The target is a hemerythrin-like domain-containing protein from Motiliproteus.

Target sequence: MPVVWQDAMSVGNLIIDDEHKYLFCLINGVELALKLDNNRAILKQLFEQLEEYTLSHFRQEEKTQLKMKYPGYIEHKMEHQRILEQMAALRQRVLESEPISAEEDLEVILEQETAKIDNYGEPGSGAAEPEPAESDSLNLDPQVQEQVVGLLRGWVLDHVLKTDMQMKKYLQRLPKNFL

Starting nanobody, numbered sequentially along the chain: EVQLQASGGGLVQAGGSLRLSCAASGRTDDDYNMAWFRQAPGKEREFVTAINIAYGIASYTDSVKGRFTISRDNAKNTVYLEMNSLKPEDTAVYYCATEEEPSFKRAFRADHYDYWGQGTQVTVSS

Computed backbone of the complex, before any changes:
Amino acid sequence: MPVVWQDAMSVGNLIIDDEHKYLFCLINGVELALKLDNNRAILKQLFEQLEEYTLSHFRQEEKTQLKMKYPGYIEHKMEHQRILEQMAALRQRVLESEPISAEEDLEVILEQETAKIDNYGEPGSGAAEPEPAESDSLNLDPQVQEQVVGLLRGWVLDHVLKTDMQMKKYLQRLPKNFL
Amino acid sequence: EVQLQASGGGLVQAGGSLRLSCAASGRTDDDYNMAWFRQAPGKEREFVTAINIAYGIASYTDSVKGRFTISRDNAKNTVYLEMNSLKPEDTAVYYCATEEEPSFKRAFRADHYDYWGQGTQVTVSS
């Protein structure tokens, strides 16, 4: 089922709300592409659009938070960074790595992989990384597709409806288009 | 204390329909997920569907999409699972569940749920 905007999801700022609406559209687009086409090039483009827009949206939220002196700024920014790291790791694991088996727990894999991002050492071995063999299809197991969609929807929904909602009581005291 | 009462199971022929109900008590908030899981004999409990009570956001396992619909009735604190075009492989004990700490990203995981109903048997004959 697609994520559909509801007025109850508003954080009290028209611009942030519009950006959340667009994030939902991007998530729904990735879900549709995974289930109908499974085309690597299309999915790569959709993941990249999602990641670029998410970064732009998070930067806007952070600027707004600084201007309104939001007391939760540091914790909120850390969550933004974590979500972006996990989205990039998910894209790489899905599009650029060996196939994921149905028995693997993707959330656990991504947490292990993103823990390695905090290390400044070289990637393993230092061996040259050949480009993967060309394929137009991902061949994802349907159970893995469900996990991918679940993680993407969950990251955005948990952030918007829980973390961003904490800003509402501060944003309601400001003009609805405050930036 | 949160308590869940599941009902509505039964015997039905393939292609038939059933509606399951899960009535919740002991909750005062609405930002949480209610989920249905099912367990066939000799298998692990598996995710079927979930709905967030506050926002009505639903998710489904692929094998039930287009056949099953989850919904809620706020006035009755009840979640419904409308099951259509039933198949013999849908035969299982169906459990409703809810969470202590709300999470959309973990809503499909059985180990995330803290409160469980007693289960209701659904049997689909060929």
């Amino acid at each position: 089922m697609p994520v559909v905007w509801q007025d109850a999801m508003s954080v009290g700022n028209l611009i942030i709300d519009d950006e959340h609406k667009y994030l939902f559209c991007l998530i729904n687009g990735v879900e549709l592409a995974l289930k109908l086409d499974n085309n690597r090039a299309i999915l790569k483009q959709l993941f990249e659009q999602l990641e670029e827009y998410t970064l732009s949206h998070f930067r806007q939220e952070e600027k707004t938070q600084l201007k309104m002196k939001y007391p939760g700024y540091i914790e909120h920014k850390m969550e933004h960074q974590r979500i972006l790291e996990q989205m990039a790791a998910l894209r790489q694991r899905v599009l650029e790595s060996e196939p994921i088996s149905a028995e693997e727990d993707l959330e656990v894999i991504l947490e292990q992989e993103t823990a390695k991002i905090d290390n400044y050492g070289e990637p393993g071995s230092g061996a040259a990384e050949p480009e993967p063999a060309e394929s137009d299809s991902l061949n994802l197991d349907p159970q893995v597709q469900e996990q991918v969609v679940g993680l993407l929807r969950g990251w955005v929904l948990d952030h918007v409806l829980k973390t961003d909602m904490q800003m509402k009581k501060y944003l309601q005291r400001l003009p609805k288009n405050f930036l | 204390e949160v308590q869940l009462q599941a009902s509505g199971g039964g015997l039905v022929q393939a292609g038939g329909s059933l509606r399951l109900s899960c009535a919740a008590s002991g909750r005062t908030d609405d930002d949480y997920n209610m989920a249905w899981f099912r367990q066939a004999p000799g298998k692990e409990r598996e995710f079927v569907t979930a709905i967030n009570i506050a926002y009505g956001i639903a998710s489904y396992t692929d094998s039930v999409k287009g056949r099953f619909t989850i919904s809620r009735d706020n006035a009755k604190n009840t979640v419904y699972l409308e099951m259509n075009s039933l198949k013999p492989e849908d035969t299982a004990v169906y459990y409703c569940a809810t969470e202590e700490e709300p999470s959309f990203k973990r809503a499909f995981r059985a180990d995330h749920y803290d409160y469980w109903g007693q289960g209701t048997q659904v049997t689909v004959s060929s």

All structures and binding effects described here are computational predictions, not experimental measurements.

## Step 1: A58T and E101D

Against the starting design, A58T with E101D likely wins on predicted binding, and the variant becomes the incumbent. Binder position 58, in CDR2, keeps its backbone hydrogen bond to target Arg153, while position 101, in CDR3, has no stable contact before or after. Binder Phe104 gains packing against target Lys162. A small adjustment of the loops may be responsible, but neither mutation can be credited alone.

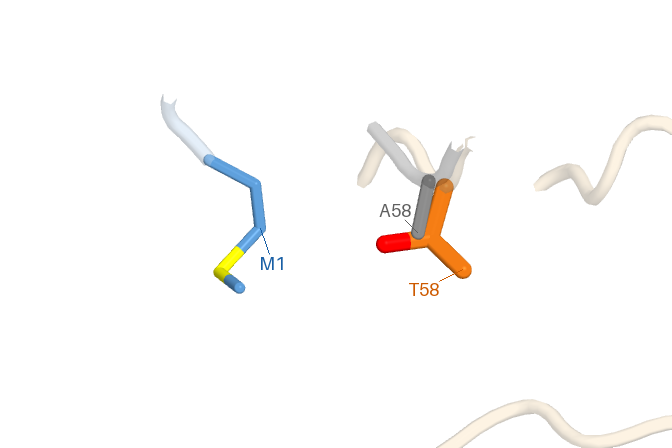
A58T beside target Met1, with the old side chain gray, the new one orange and the target blue. Only one of the repeated predictions is pictured each time, with dashes for its possible hydrogen bonds; the description keeps to bonds found in a majority of the models.

## Step 2: D31L and P102N

In simulations of the complex, the variant with D31L and P102N is predicted to bind far less favorably than the incumbent. Binder Asp31, in CDR1, forms a salt bridge with target Lys162, which binder Pro102 also brushes. The variant has no reliable pose. Losing the charge pair or the proline's restraint on CDR3 could each explain this, and both original residues stay.

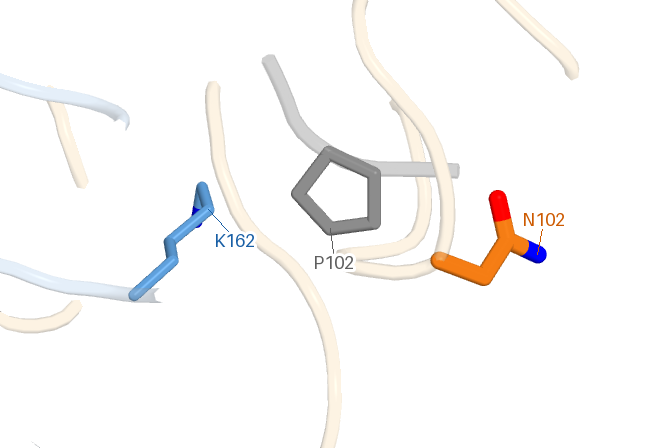
P102N overlaid on the earlier pose, with target Lys162.

## Step 3: S59Y

For this binder, S59Y is predicted to hinder binding severely, so it is dropped. Binder Ser59, in CDR2, only grazes target Arg153, and the tyrosine variant cannot be placed with confidence. A marginal contact need not mean spare room: the ring may be too bulky here.

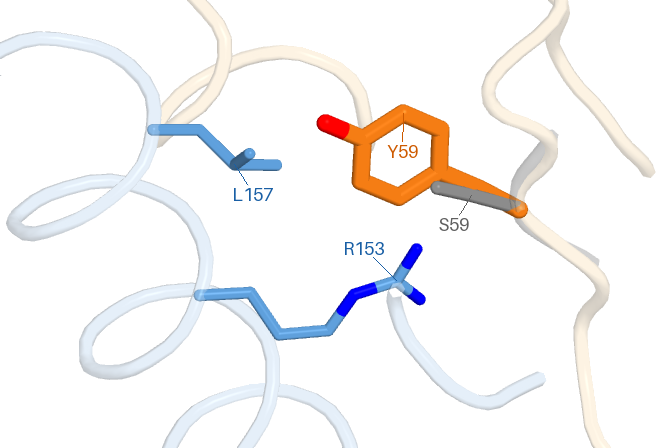
S59Y with target Arg153 and Leu157.

## Step 4: T58S and R109K

If T58S and R109K are introduced, binding is expected to weaken sharply, and the incumbent stands. Binder Thr58 bonds to target Arg153 through its backbone, while Arg109, in CDR3, forms salt bridges with target Asp105 and Glu107. Both mutations are conservative, yet the binding mode becomes uncertain. Lysine may not span two carboxylates as arginine's broad guanidinium can, or threonine's branching may help shape CDR2.

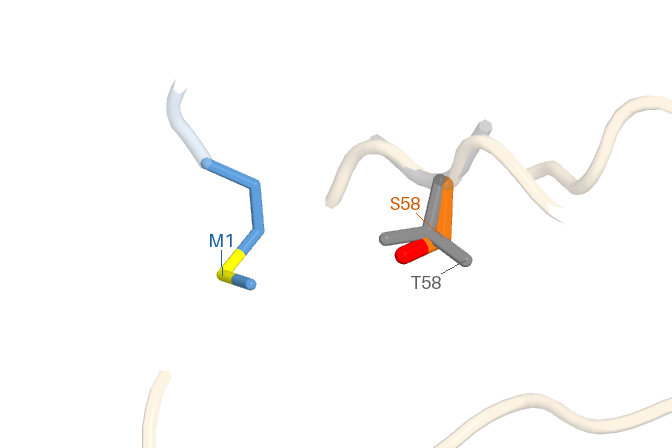
T58S overlaid on the earlier pose, with target Met1.

## Step 5: F104L

Against the incumbent, F104L likely loses heavily on predicted binding and is set aside. Binder Phe104 lies along a target helix, contacting Gly154, Leu157, Asp158, Leu161 and Lys162, with a backbone hydrogen bond to Asp158. Leucine yields no dependable complex. Hydrophobicity alone seems insufficient, perhaps because a flat ring better covers the surface that the glycine leaves open.

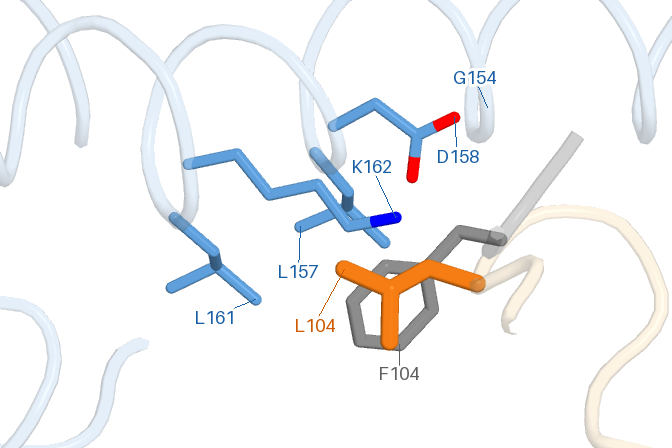
F104L with target Gly154, Leu157, Asp158, Leu161 and Lys162.

## Step 6: T58R

In simulations, the T58R variant is computed to bind much less favorably than the incumbent, so binder Thr58 remains. Its backbone bond to target Arg153 could in principle survive the swap, but no clear pose emerges. A long cationic side chain may crowd the interface or repel that target arginine.

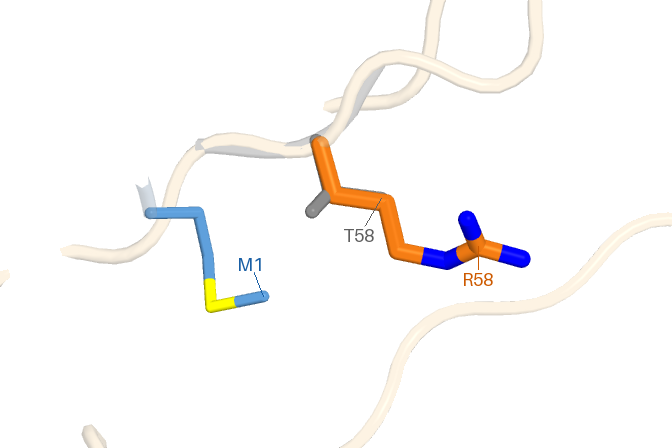
T58R overlaid on the earlier pose, with target Met1.

## Step 7: F108R

F108R is predicted to help binding and joins the incumbent. Binder Phe108, in CDR3, makes only glancing contact with target Gln147 and Gly150, whereas arginine forms a salt bridge with target Glu146. The gain plausibly comes from exchanging an underused ring for a complementary charge.

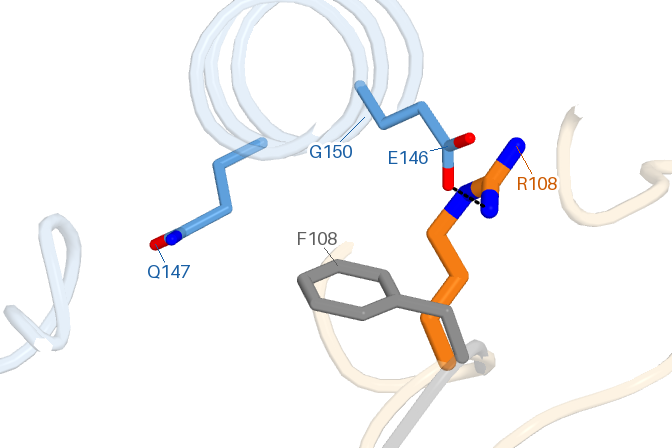
F108R with target Glu146, Gln147 and Gly150.

## Step 8: K105L and R106G

With K105L and R106G introduced, binding is expected to weaken greatly, and the pair is rejected. Binder Lys105 and Arg106 each form salt bridges with target Glu107 and Glu111. Lys105 also rests against target Gly154 and Trp155 and bonds to Asp158 through its backbone. The variant lacks a trustworthy pose. Two positive charges disappear and glycine may loosen CDR3, but this step cannot apportion the damage.

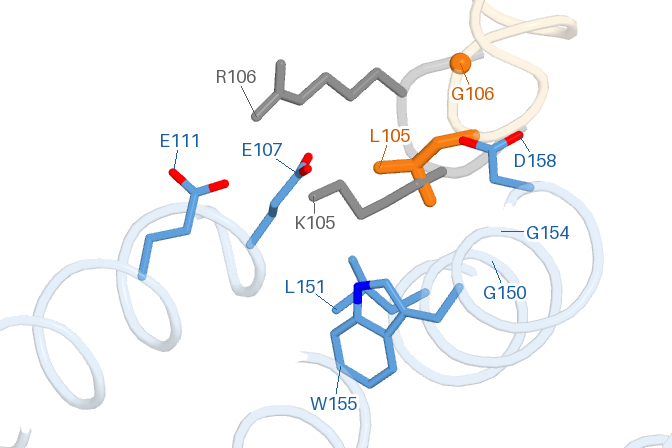
K105L and R106G with target Glu107, Glu111, Gly150, Leu151, Gly154, Trp155 and Asp158.

## Step 9: Y55H and F104H

Y55H with F104H likely loses to the incumbent on modelled binding by a wide margin, and neither is kept. Binder Tyr55, in CDR2, covers target Ala8, Met9 and Leu161 and makes a backbone hydrogen bond to Gln6. Binder Phe104 meets the same leucine from its seat on the target helix. With two histidines the placement is unresolved, suggesting that smaller, more polar rings suit this largely nonpolar patch poorly, though either mutation could dominate.

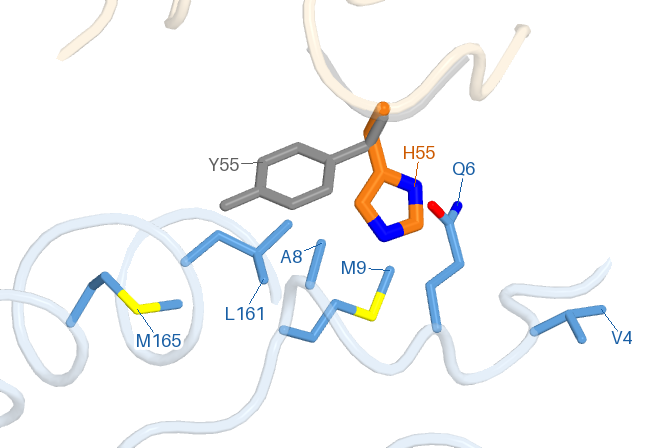
Y55H overlaid on the earlier pose, with target Val4, Gln6, Ala8, Met9, Leu161 and Met165.

## Step 10: M34I

In the modelled complex, the M34I variant binds about as favorably as the incumbent, which is retained. Neither residue at this CDR1 position makes lasting contact with the target, consistent with a tolerated hydrophobic exchange outside the interface.

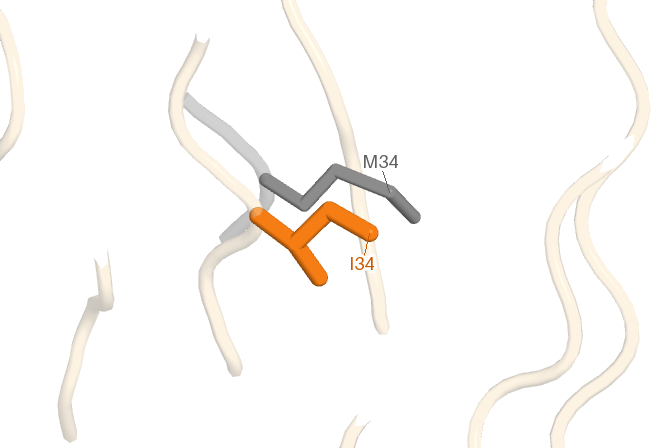
M34I, with no target residue close enough to draw.

## Step 11: R106Y

R106Y hinders predicted binding and is not adopted. Tyrosine at binder position 106 still packs against target Glu107, but gives up arginine's salt bridges to Glu107 and Glu111. On this acidic patch, packing appears to be an incomplete substitute for charge.

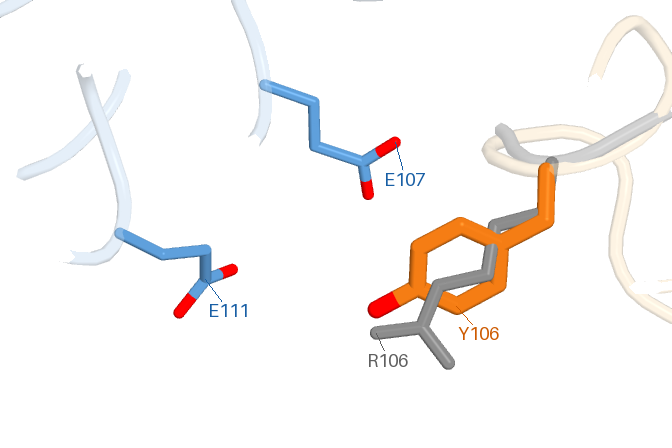
R106Y with target Glu107 and Glu111.

## Step 12: D111G

If D111G is introduced, binding is expected to fall steeply, so binder Asp111 stays. This CDR3 residue has no persistent target contact, yet the variant has no well-defined pose. The contacts do not explain the result; glycine might destabilize the loop's shape.

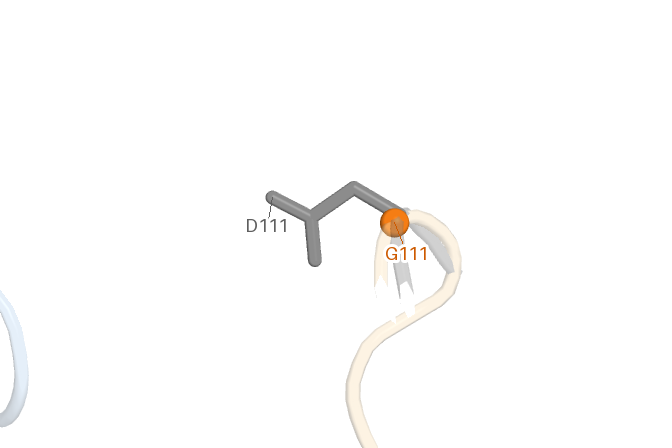
D111G overlaid on the earlier pose, with no target residue close enough to draw.

## Step 13: A110P

Against the incumbent, A110P likely ties on computed binding and is not carried forward. Binder position 110 stays out of steady contact with the target in both forms. CDR3 apparently accommodates proline's restricted backbone here without benefiting from it.

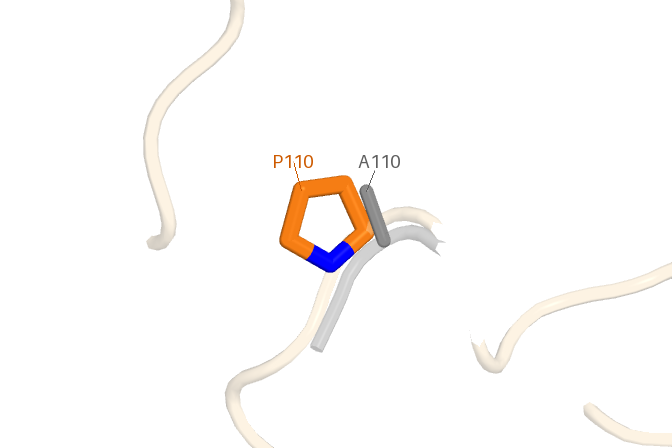
A110P, with no target residue near enough to show.

## Step 14: K105L and A107I

In simulations, the variant with K105L and A107I is predicted to bind more favorably than the incumbent and replaces it. Binder Leu105 gives up lysine's salt bridges to target Glu107 and Glu111 but adds packing against Leu151. It retains the contacts with target Gly154 and Trp155 and the backbone bond to Asp158. Binder position 107 has no stable contact as alanine or isoleucine. Better nonpolar coverage of the helix is a reasonable explanation, although Ile107 could contribute indirectly.

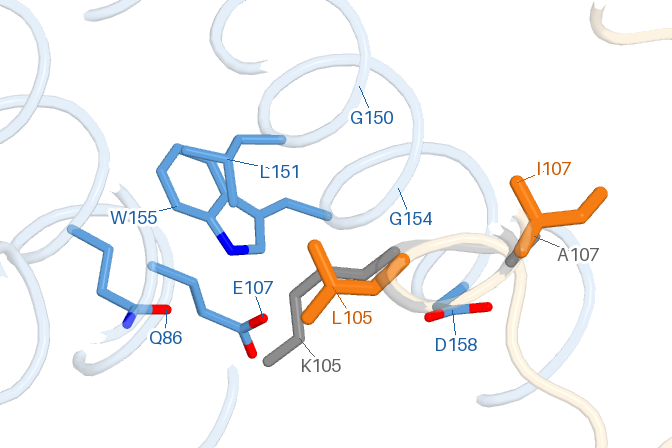
K105L and A107I with target Gln86, Glu107, Gly150, Leu151, Gly154, Trp155 and Asp158.

## Step 15: R106G

For this binder, R106G is computed to hinder binding drastically and is discarded. Binder Arg106 both packs against target Glu107 and pairs with its charge, and glycine leaves no credible pose. This suggests that R106G could account for the loss in step 8. Glycine may cost more than tyrosine does in step 11 because it removes packing as well as charge and adds flexibility.

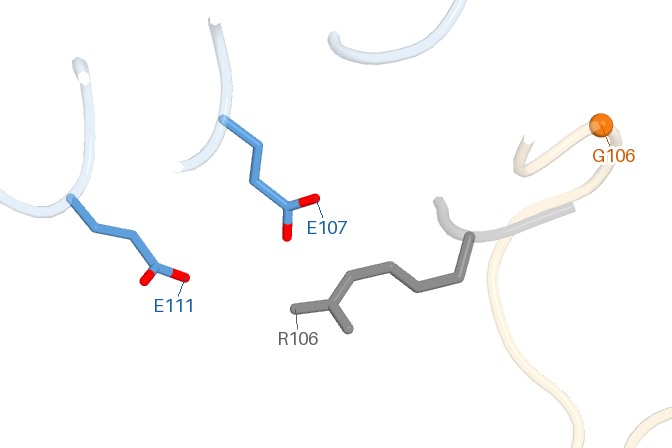
R106G overlaid on the earlier pose, with target Glu107 and Glu111.

## Step 16: A54K

If A54K is introduced, binding is expected to improve, and the variant becomes the incumbent. Neither alanine nor lysine at this CDR2 position holds a target contact, so the contacts offer no explanation. Longer-range attraction to the acidic target is one possibility.

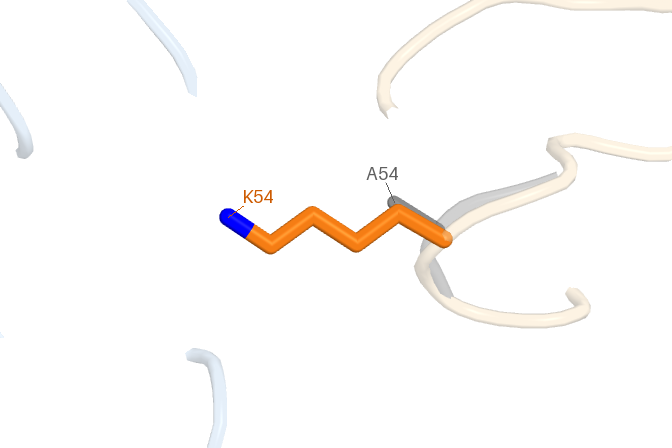
A54K, with no target residue close enough to draw.

## The resulting design and what the target favors

The best design carries A54K, A58T, E101D, K105L, A107I and F108R. It is predicted to bind far better than the start, with a confidently modelled interface.

Final sequence: EVQLQASGGGLVQAGGSLRLSCAASGRTDDDYNMAWFRQAPGKEREFVTAINIKYGITSYTDSVKGRFTISRDNAKNTVYLEMNSLKPEDTAVYYCATEEDPSFLRIRRADHYDYWGQGTQVTVSS

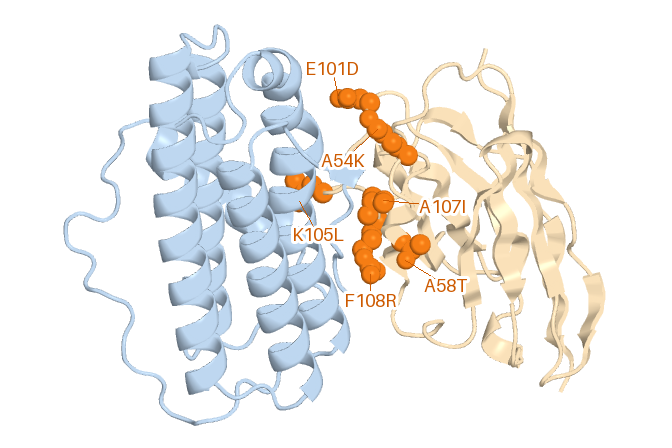
The whole final complex, with the target pale blue, the binder pale orange and the side chains that differ from the start as orange spheres.

The predictions favor nonpolar coverage of the target helix from Leu151 to Leu161, together with neighboring Ala8 and Met9. The binder supplies this through Phe104, Leu105, Tyr55 and Ile57. The clearest evidence is for phenylalanine at 104, since positions 55 and 105 are changed only in paired mutations and 57 is untested. Hydrogen bonds accompany the packing, from binder residues 103 to 105 to target Asp158 and from the backbone of binder Thr58 to target Arg153.

They also favor arginines facing the target's acidic residues: binder Arg106 with Glu107, Arg108 with Glu146, and Arg109 with Asp105 and Glu107.

The predictions argue against bulky replacements at binder positions 58 and 59, leucine at 104, loss of charge at 106, and glycine at 106 or 111. Binder Asp31 and Pro102 are best kept until tested separately. Positions without direct contacts also deserve care, because mutations there range from predicted gains to severe predicted losses.